# Mutating a nanobody against BamC

The target was outer membrane protein assembly factor BamC from Pseudomonadota: MNNSCCRSLAIASLCILLVGCYKAFPPVKSANVTHWQDGKPQATAQQLDPEQVKKLSDWLQSHRWGWHPVMATYQPSRLVWINHADDTKTSANLMKKVITVGQHQRSLSETESQELHSIIGAQEGG

The starting nanobody, numbered sequentially along its chain, was: QVQLVETGGGLVQPGGSLRLSCTASGFTDGFIFMTWYRQAPGKQRELVAVIDLFGRFTNYTDSVRGRFTISRDNTKNMVYLQMNSLKPEDTAVYYCNVFGSESWGQGTQVTVSS

All structures and effects described here were computed by a predictive model, and none was confirmed by experiment.

## 1. F57L and G100W

Combining F57L in CDR2 with G100W in CDR3 had a strongly negative predicted effect, and the starting design remained the parent sequence. The binder's Phe57 had rested against target Gly39, Gln75 and Pro76, while its Gly100 had grazed target Asn32 and Trp81. The variant could not be placed reliably, so losing a flat ring and crowding the glycine site were both possible causes.

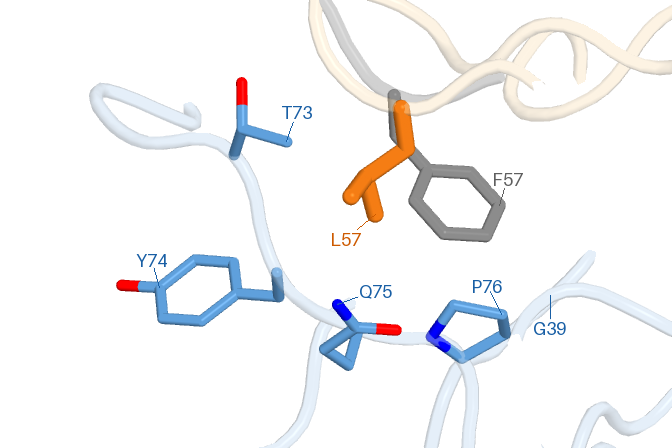
F57L near target Gly39, Gln75 and Pro76, with the old side chain in gray, the new one in orange and target residues in blue. In every panel, a dashed line is a polar contact in that particular model; the discussion ignores those that don't recur across predictions.

## 2. V50A, L53V and F54W

The CDR2 variant V50A, L53V and F54W scored far below the parent sequence and was discarded. Binder Val50 had met target Trp36, Leu53 had met target Gln103, and Phe54 had covered target Val70, Met71 and Ala72. No dependable complex emerged. Shortening two side chains while enlarging a third may have spoiled the loop's fit.

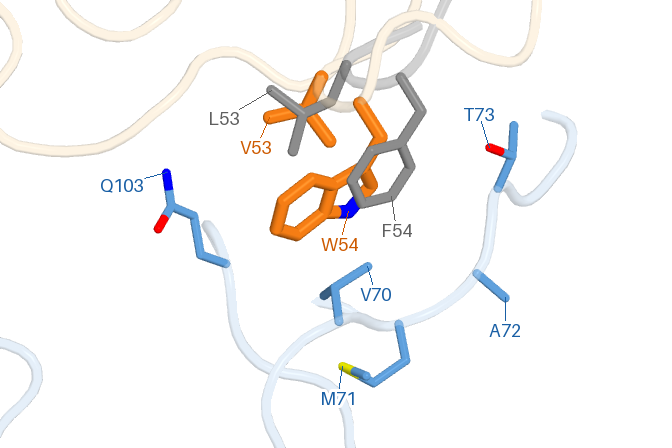
F54W and L53V beside target Val70, Met71, Ala72 and Gln103.

## 3. T28D, D29Y and V50Y

T28D and D29Y in CDR1, with V50Y in CDR2, were predicted to be harmless but no improvement, and were not kept. The CDR1 mutations traded contacts with target Thr88, Gly102 and Gln103, including a backbone hydrogen bond, for glancing ones. The binder's Tyr50 stayed against target Trp36 and added a hydrogen bond to the target's Gly39 backbone. Gains and losses may have cancelled.

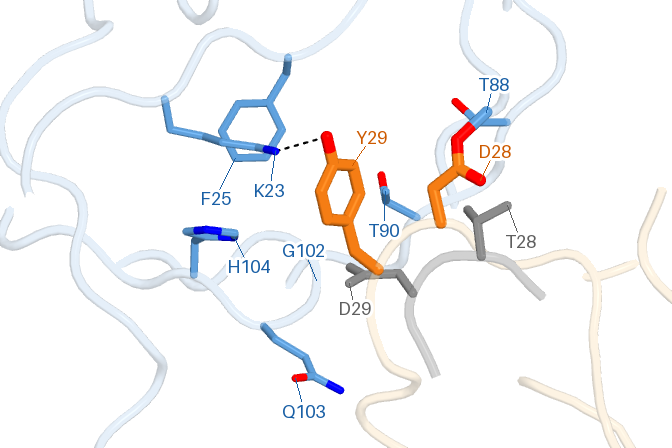
D29Y and T28D near target Thr88, Thr90, Gly102 and Gln103.

## 4. L53I, F99P and S101P

With L53I in CDR2 and F99P and S101P in CDR3, the variant far outperformed the parent sequence in silico and replaced it. Binder Pro99 kept the phenylalanine's contacts with target Trp36 and Leu79 but not Thr34, and Pro101 lay against target Trp81 as the serine had. Binder Ile53 lost the contact with target Gln103.

Elsewhere, binder Thr28 gained a hydrogen bond to the target's Lys89 backbone, and binder Arg65 no longer sat near the like charge of target Lys40. Proline restricts the backbone and stacks well on aromatic rings, so a stiffer CDR3 between the target's tryptophans was a plausible explanation, although no mutation was tested alone.

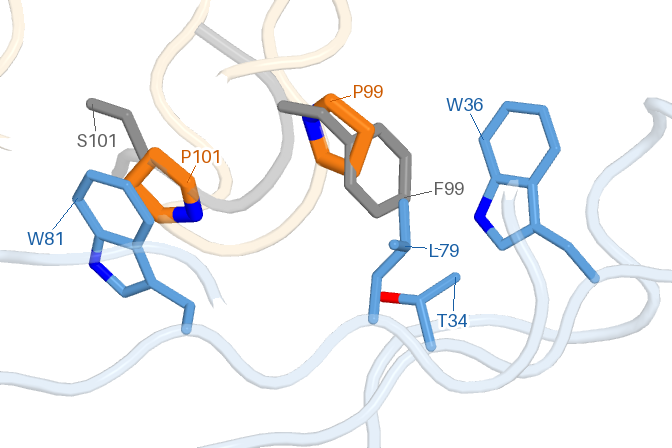
F99P and S101P among target Thr34, Trp36, Leu79 and Trp81.

## 5. D29Y and V50S

D29Y in CDR1 and V50S in CDR2 were together predicted to be harmful and were dropped. Binder Asp29 had touched target Thr90, whereas the tyrosine found no lasting partner. Binder Ser50 gave up target Trp36 for a hydrogen bond to the target's Gly39 backbone, just as binder Asn59 lost its own bond there. One polar contact had apparently replaced another at the cost of nonpolar packing.

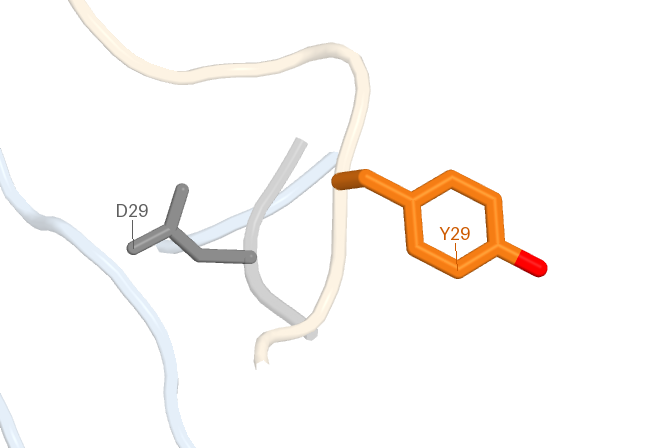
D29Y, with the old binder laid onto the new pose and no target residue close enough to draw.

## 6. T28Q and G30N

The CDR1 pair T28Q and G30N was predicted to stabilize the complex, and this variant became the parent sequence. Binder Gln28 preserved the hydrogen bond to the target's Lys89 backbone and also lay against target Thr88, plausibly through its longer reach. Binder Asn30 lost the glycine's faint contact with target Gln103, so any contribution from it was probably indirect.

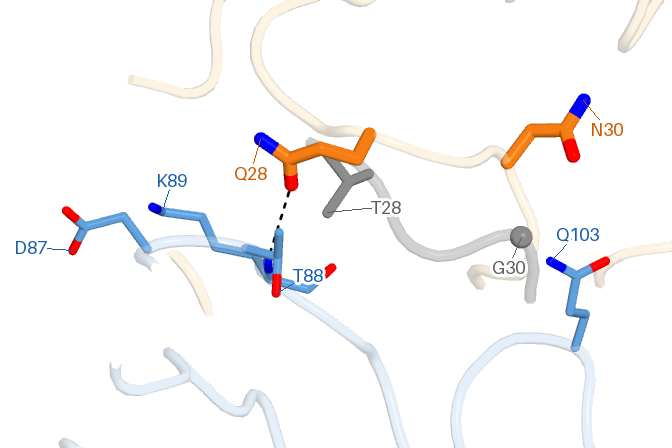
T28Q and G30N near target Thr88, Lys89 and Gln103.

## 7. D29W and F31P

A variant carrying D29W and F31P in CDR1 underperformed in silico and was set aside. Binder Trp29 reached target Gln103, where the aspartate had no consistent partner. However, binder Phe31 had covered both Gly102 and Gln103 of the target, and proline merely brushed target Ser91. The new ring seemed not to compensate for the one removed.

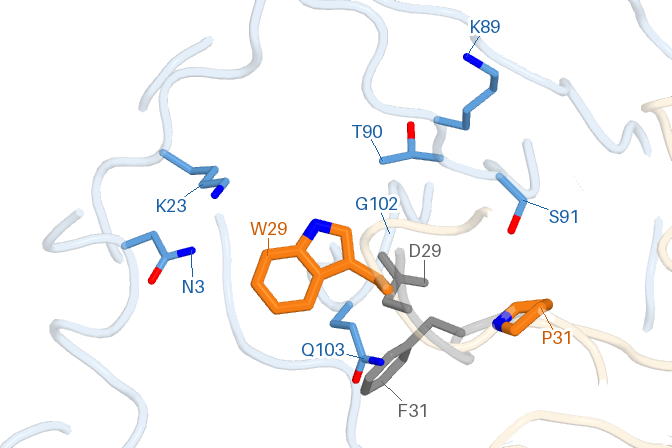
D29W and F31P near target Ser91, Gly102 and Gln103.

## 8. F31K, F33M and F57E

F31K and F33M in CDR1, with F57E in CDR2, were predicted to destabilize the complex severely, leaving the parent sequence in place. The three binder phenylalanines had covered target Gly102, Gln103, Gln75, Pro76 and Leu79. The variant's position was uncertain, but flexible side chains, two of them charged, were probably poor substitutes for rings on these uncharged surfaces.

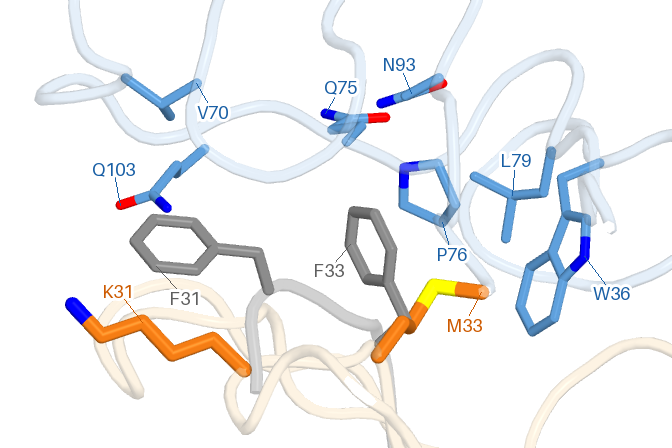
F33M and F31K near target Gln75, Pro76, Leu79 and Gln103, with the variant laid onto the earlier design's pose.

## 9. I32V, R56I and F57Y

The predicted effect of I32V in CDR1 with R56I and F57Y in CDR2 was positive, and all three entered the parent sequence. Each site kept its partners: binder Val32 met target Ser91, Ile56 met target Thr73, and Tyr57 met target Gln75 and Pro76. Tyrosine preserved the aromatic face, but the unchanged contacts did not explain the gain.

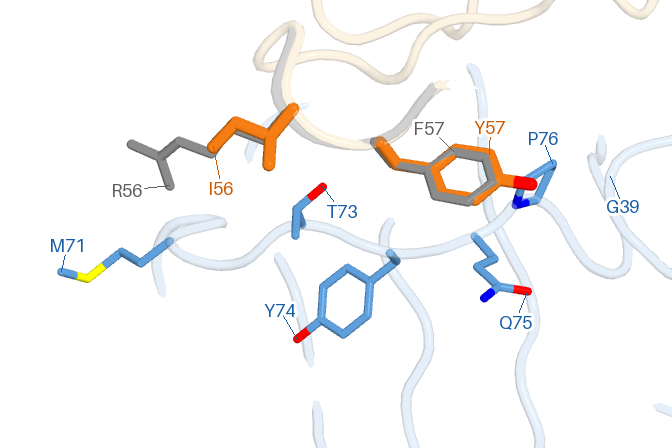
F57Y and R56I beside target Thr73, Gln75 and Pro76.

## 10. V32E, F33M and P99L

V32E and F33M in CDR1, joined by P99L in CDR3, scored far below the parent sequence and were abandoned. Binder Val32 had adjoined target Ser91, while binder Phe33 and Pro99 had shared target Leu79. No trustworthy arrangement was found. The added charge, the missing ring or a looser CDR3 could each have been responsible.

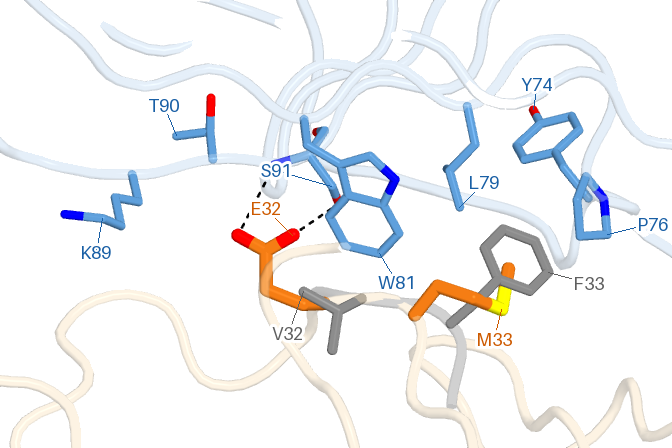
F33M and V32E near target Pro76, Leu79 and Ser91.

## 11. Q28T, F31L and T35N

Three CDR1 mutations, Q28T, F31L and T35N, were predicted to be very harmful and were not retained. Binder Thr28 only skimmed target Thr88, Leu31 let go of target Gly102 and Gln103, and Asn35 had little of the threonine's contact with target Trp36. Binder Phe27 and Leu47 also lost their contacts with target Trp81 and Trp36, respectively, suggesting a general loosening.

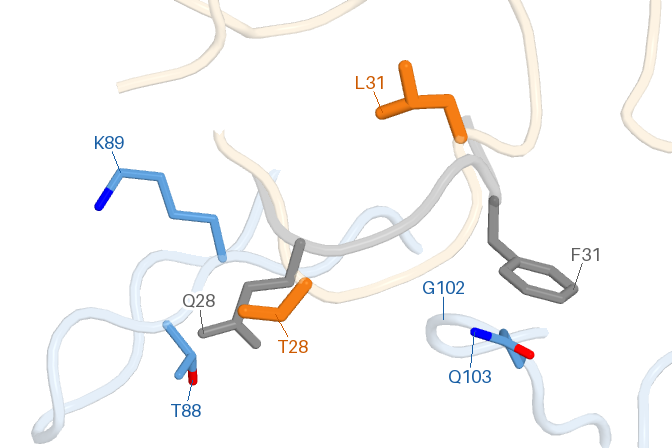
Q28T and F31L near target Thr88, Lys89, Gly102 and Gln103.

## 12. I56R and P101S

The reversions I56R in CDR2 and P101S in CDR3 were about neutral in silico, so the parent sequence stood. Binder Arg56 still met target Thr73 and added a hydrogen bond to the target's Met71 backbone. Binder Ser101 stayed against target Trp81, and binder Glu102 gained a hydrogen bond to target Gln47. Neither Ile56 nor Pro101 seemed essential, although the new bonds may have masked a cost.

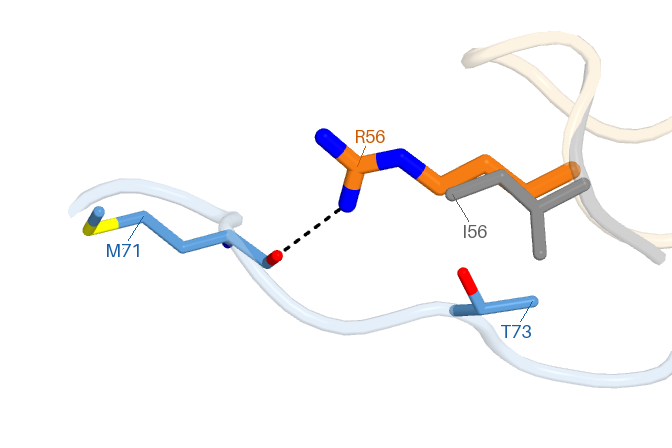
I56R beside target Met71 and Thr73.

## 13. P99A and P101I

Replacing both CDR3 prolines through P99A and P101I had a negative predicted effect, and the prolines were kept. Binder Ala99 scarcely reached target Trp36 and Leu79, whereas Ile101 maintained the contact with target Trp81. Since serine had been tolerated at binder position 101, position 99 was the likelier source of the loss.

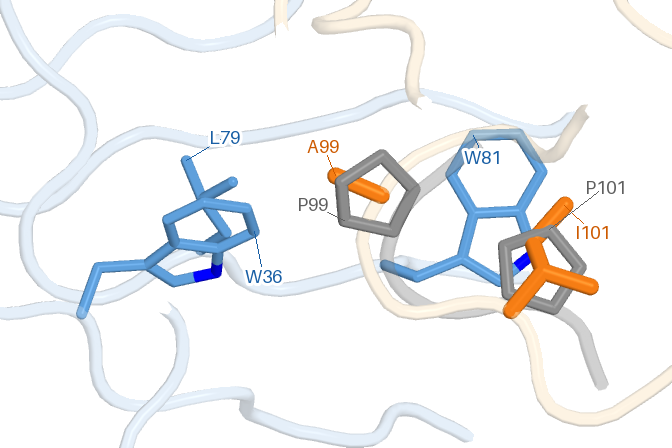
P99A and P101I against target Trp36, Leu79 and Trp81.

## 14. N30G, I53L and I56R

Restoring three starting residues with N30G in CDR1 and I53L and I56R in CDR2 scored below the parent sequence, which was retained. Binder Ile53, which by then touched target Val70, gave way to a leucine facing target Gln103, and binder Phe54 lost target Ala72. Binder Gly30 grazed target Gln103, and Arg56 again bonded to the target's Met71 backbone. Poorer nonpolar packing around target Val70 and Ala72 may have explained the decline.

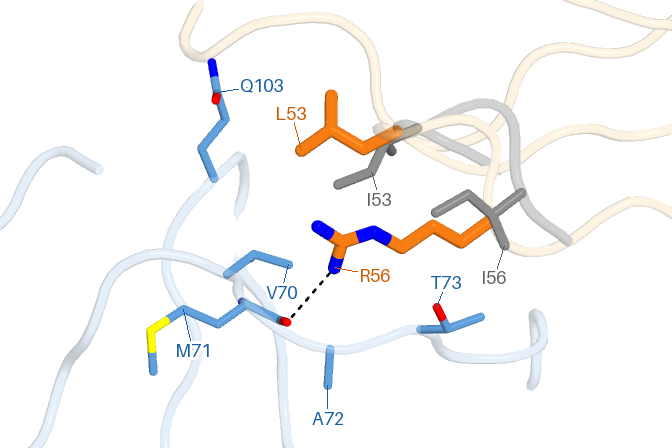
I56R and I53L near target Val70, Met71, Thr73 and Gln103.

## 15. P99G, G100K and E102S

The CDR3 variant P99G, G100K and E102S underperformed badly in silico and went no further. Binder Pro99 had contacted target Trp36 and Leu79, the Gly100 backbone had hydrogen-bonded to target Asn32, and Glu102 had been peripheral. The new complex was too uncertain to interpret, but losing the proline's ring and adding a long side chain beside it could both have unsettled the loop.

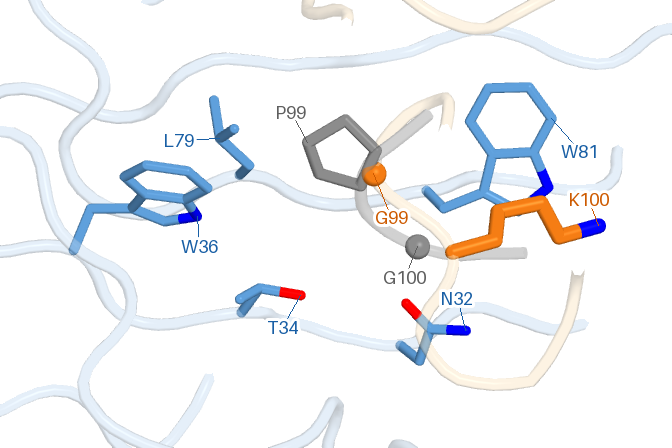
P99G and G100K near target Asn32, Trp36, Leu79 and Trp81, with the variant laid onto the earlier design's pose.

## 16. F33Y, G100N and P101N

F33Y in CDR1, with G100N and P101N in CDR3, was predicted to destabilize the complex greatly, and the variant was rejected. Binder Tyr33 added hydrogen bonds to target Asn93 and the Tyr74 backbone. Binder Asn100 bonded to target Asn32, Thr34 and the Leu79 backbone, while Asn101 stayed against target Trp81.

Meanwhile, binder Phe31 lost target Gly102 and Gln103, and binder Val32 lost target Ser91, which instead bonded to the binder's Asn30 backbone. Buried polar groups must give up water, and the extra bonds may not have repaid that cost or the lost CDR1 packing.

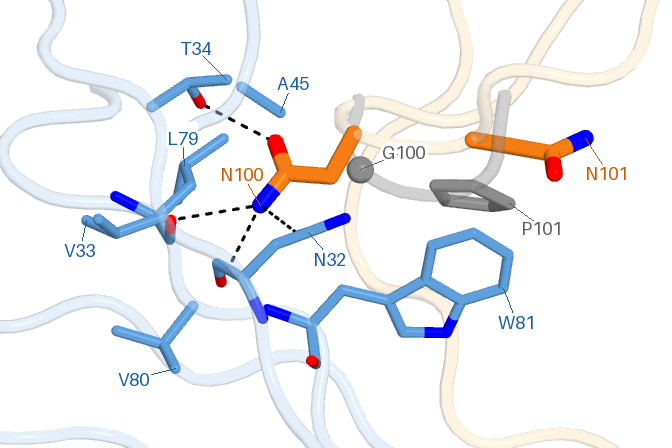
G100N and P101N near target Asn32, Thr34, Leu79 and Trp81.

## 17. D52N and G100L

D52N in CDR2 and G100L in CDR3 had a strongly negative predicted effect and were left out. Binder Asp52 had only skirted target Thr73 and Tyr74, while Gly100 had supplied the backbone bond to target Asn32. No reliable pose resulted. Every variant replacing this glycine had fared far worse, suggesting a need for its small size or backbone freedom, although other mutations were always present.

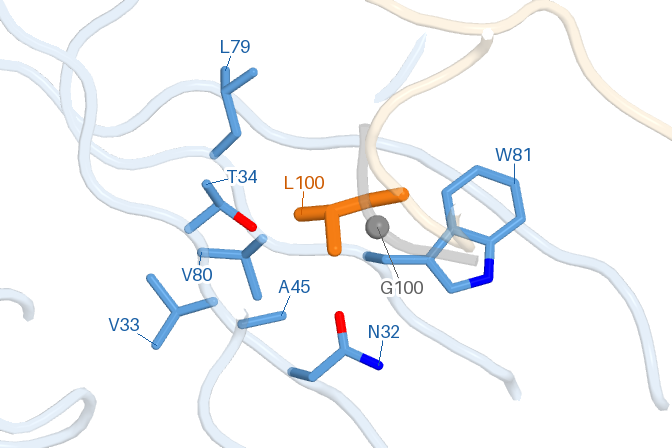
G100L near target Asn32, Thr34, Leu79 and Trp81.

## 18. F33I, Y57F and N59F

F33I in CDR1, with Y57F and N59F in CDR2, scored far below the parent sequence and was not adopted. Binder Phe33 and Tyr57 had both met target Gln75 and Pro76, and binder Asn59 had hydrogen-bonded to the target's Asp38 backbone. The variant had no well-defined placement. Phenylalanine had served at position 57 earlier, making the lost ring at 33 or the lost bond at 59 more plausible causes.

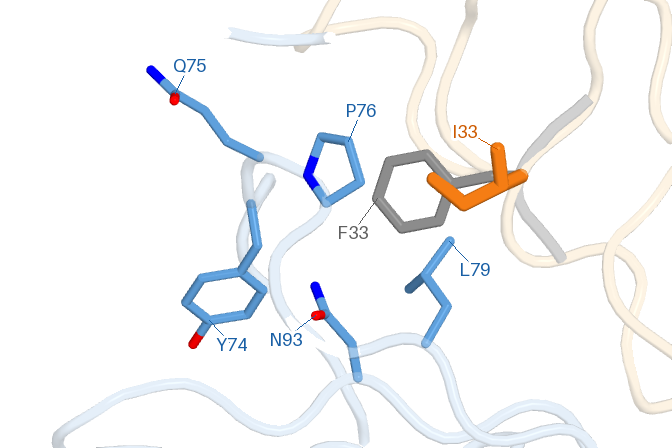
F33I near target Gln75, Pro76 and Leu79, with the variant laid onto the earlier design's pose.

## What the predictions favored

The best design was variant 9, which carried T28Q, G30N, I32V, L53I, R56I, F57Y, F99P and S101P. It scored far above the start and had a confidently predicted interface.

Its sequence was: QVQLVETGGGLVQPGGSLRLSCTASGFQDNFVFMTWYRQAPGKQRELVAVIDIFGIYTNYTDSVRGRFTISRDNTKNMVYLQMNSLKPEDTAVYYCNVPGPESWGQGTQVTVSS

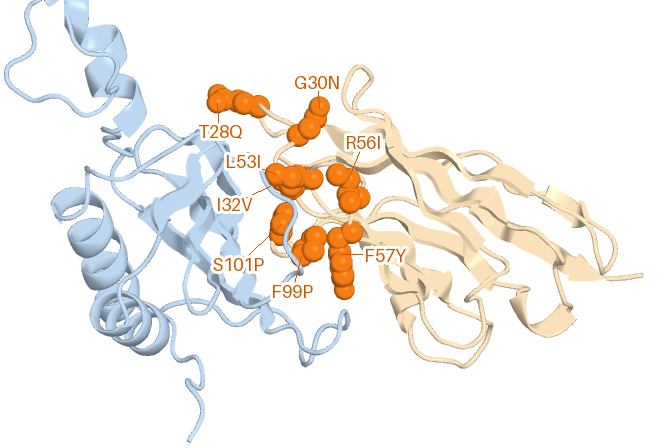
The final complex, with the target in pale blue, the binder in pale orange and side chains differing from the start as orange spheres.

The predictions favored close nonpolar packing around target Trp36, Leu79 and Trp81. The binder supplied it through Thr35, Leu47 and Val50 at the first tryptophan, Val2, Phe27, Val98 and Pro101 at the second, and a compact Pro99 bridging target Trp36 and Leu79. Glycine was preferred at binder position 100, where the backbone bonded to target Asn32.

Aromatic rings were favored at binder positions 31, 33, 54 and 57, covering the target's loops at Gly102–Gln103, Gln75–Pro76 and Val70–Ala72. Binder Ile53 against target Val70, Gln28 against target Thr88 and Asn59 at the target's Asp38 backbone completed the fit, while binder positions 56 and 101 appeared more permissive.

Because mutations always came in groups, these preferences remained inferences. The predictions argued against replacing binder Phe31, Phe33 or Gly100, putting charges in place of the aromatic rings, and giving up established packing for extra hydrogen bonds.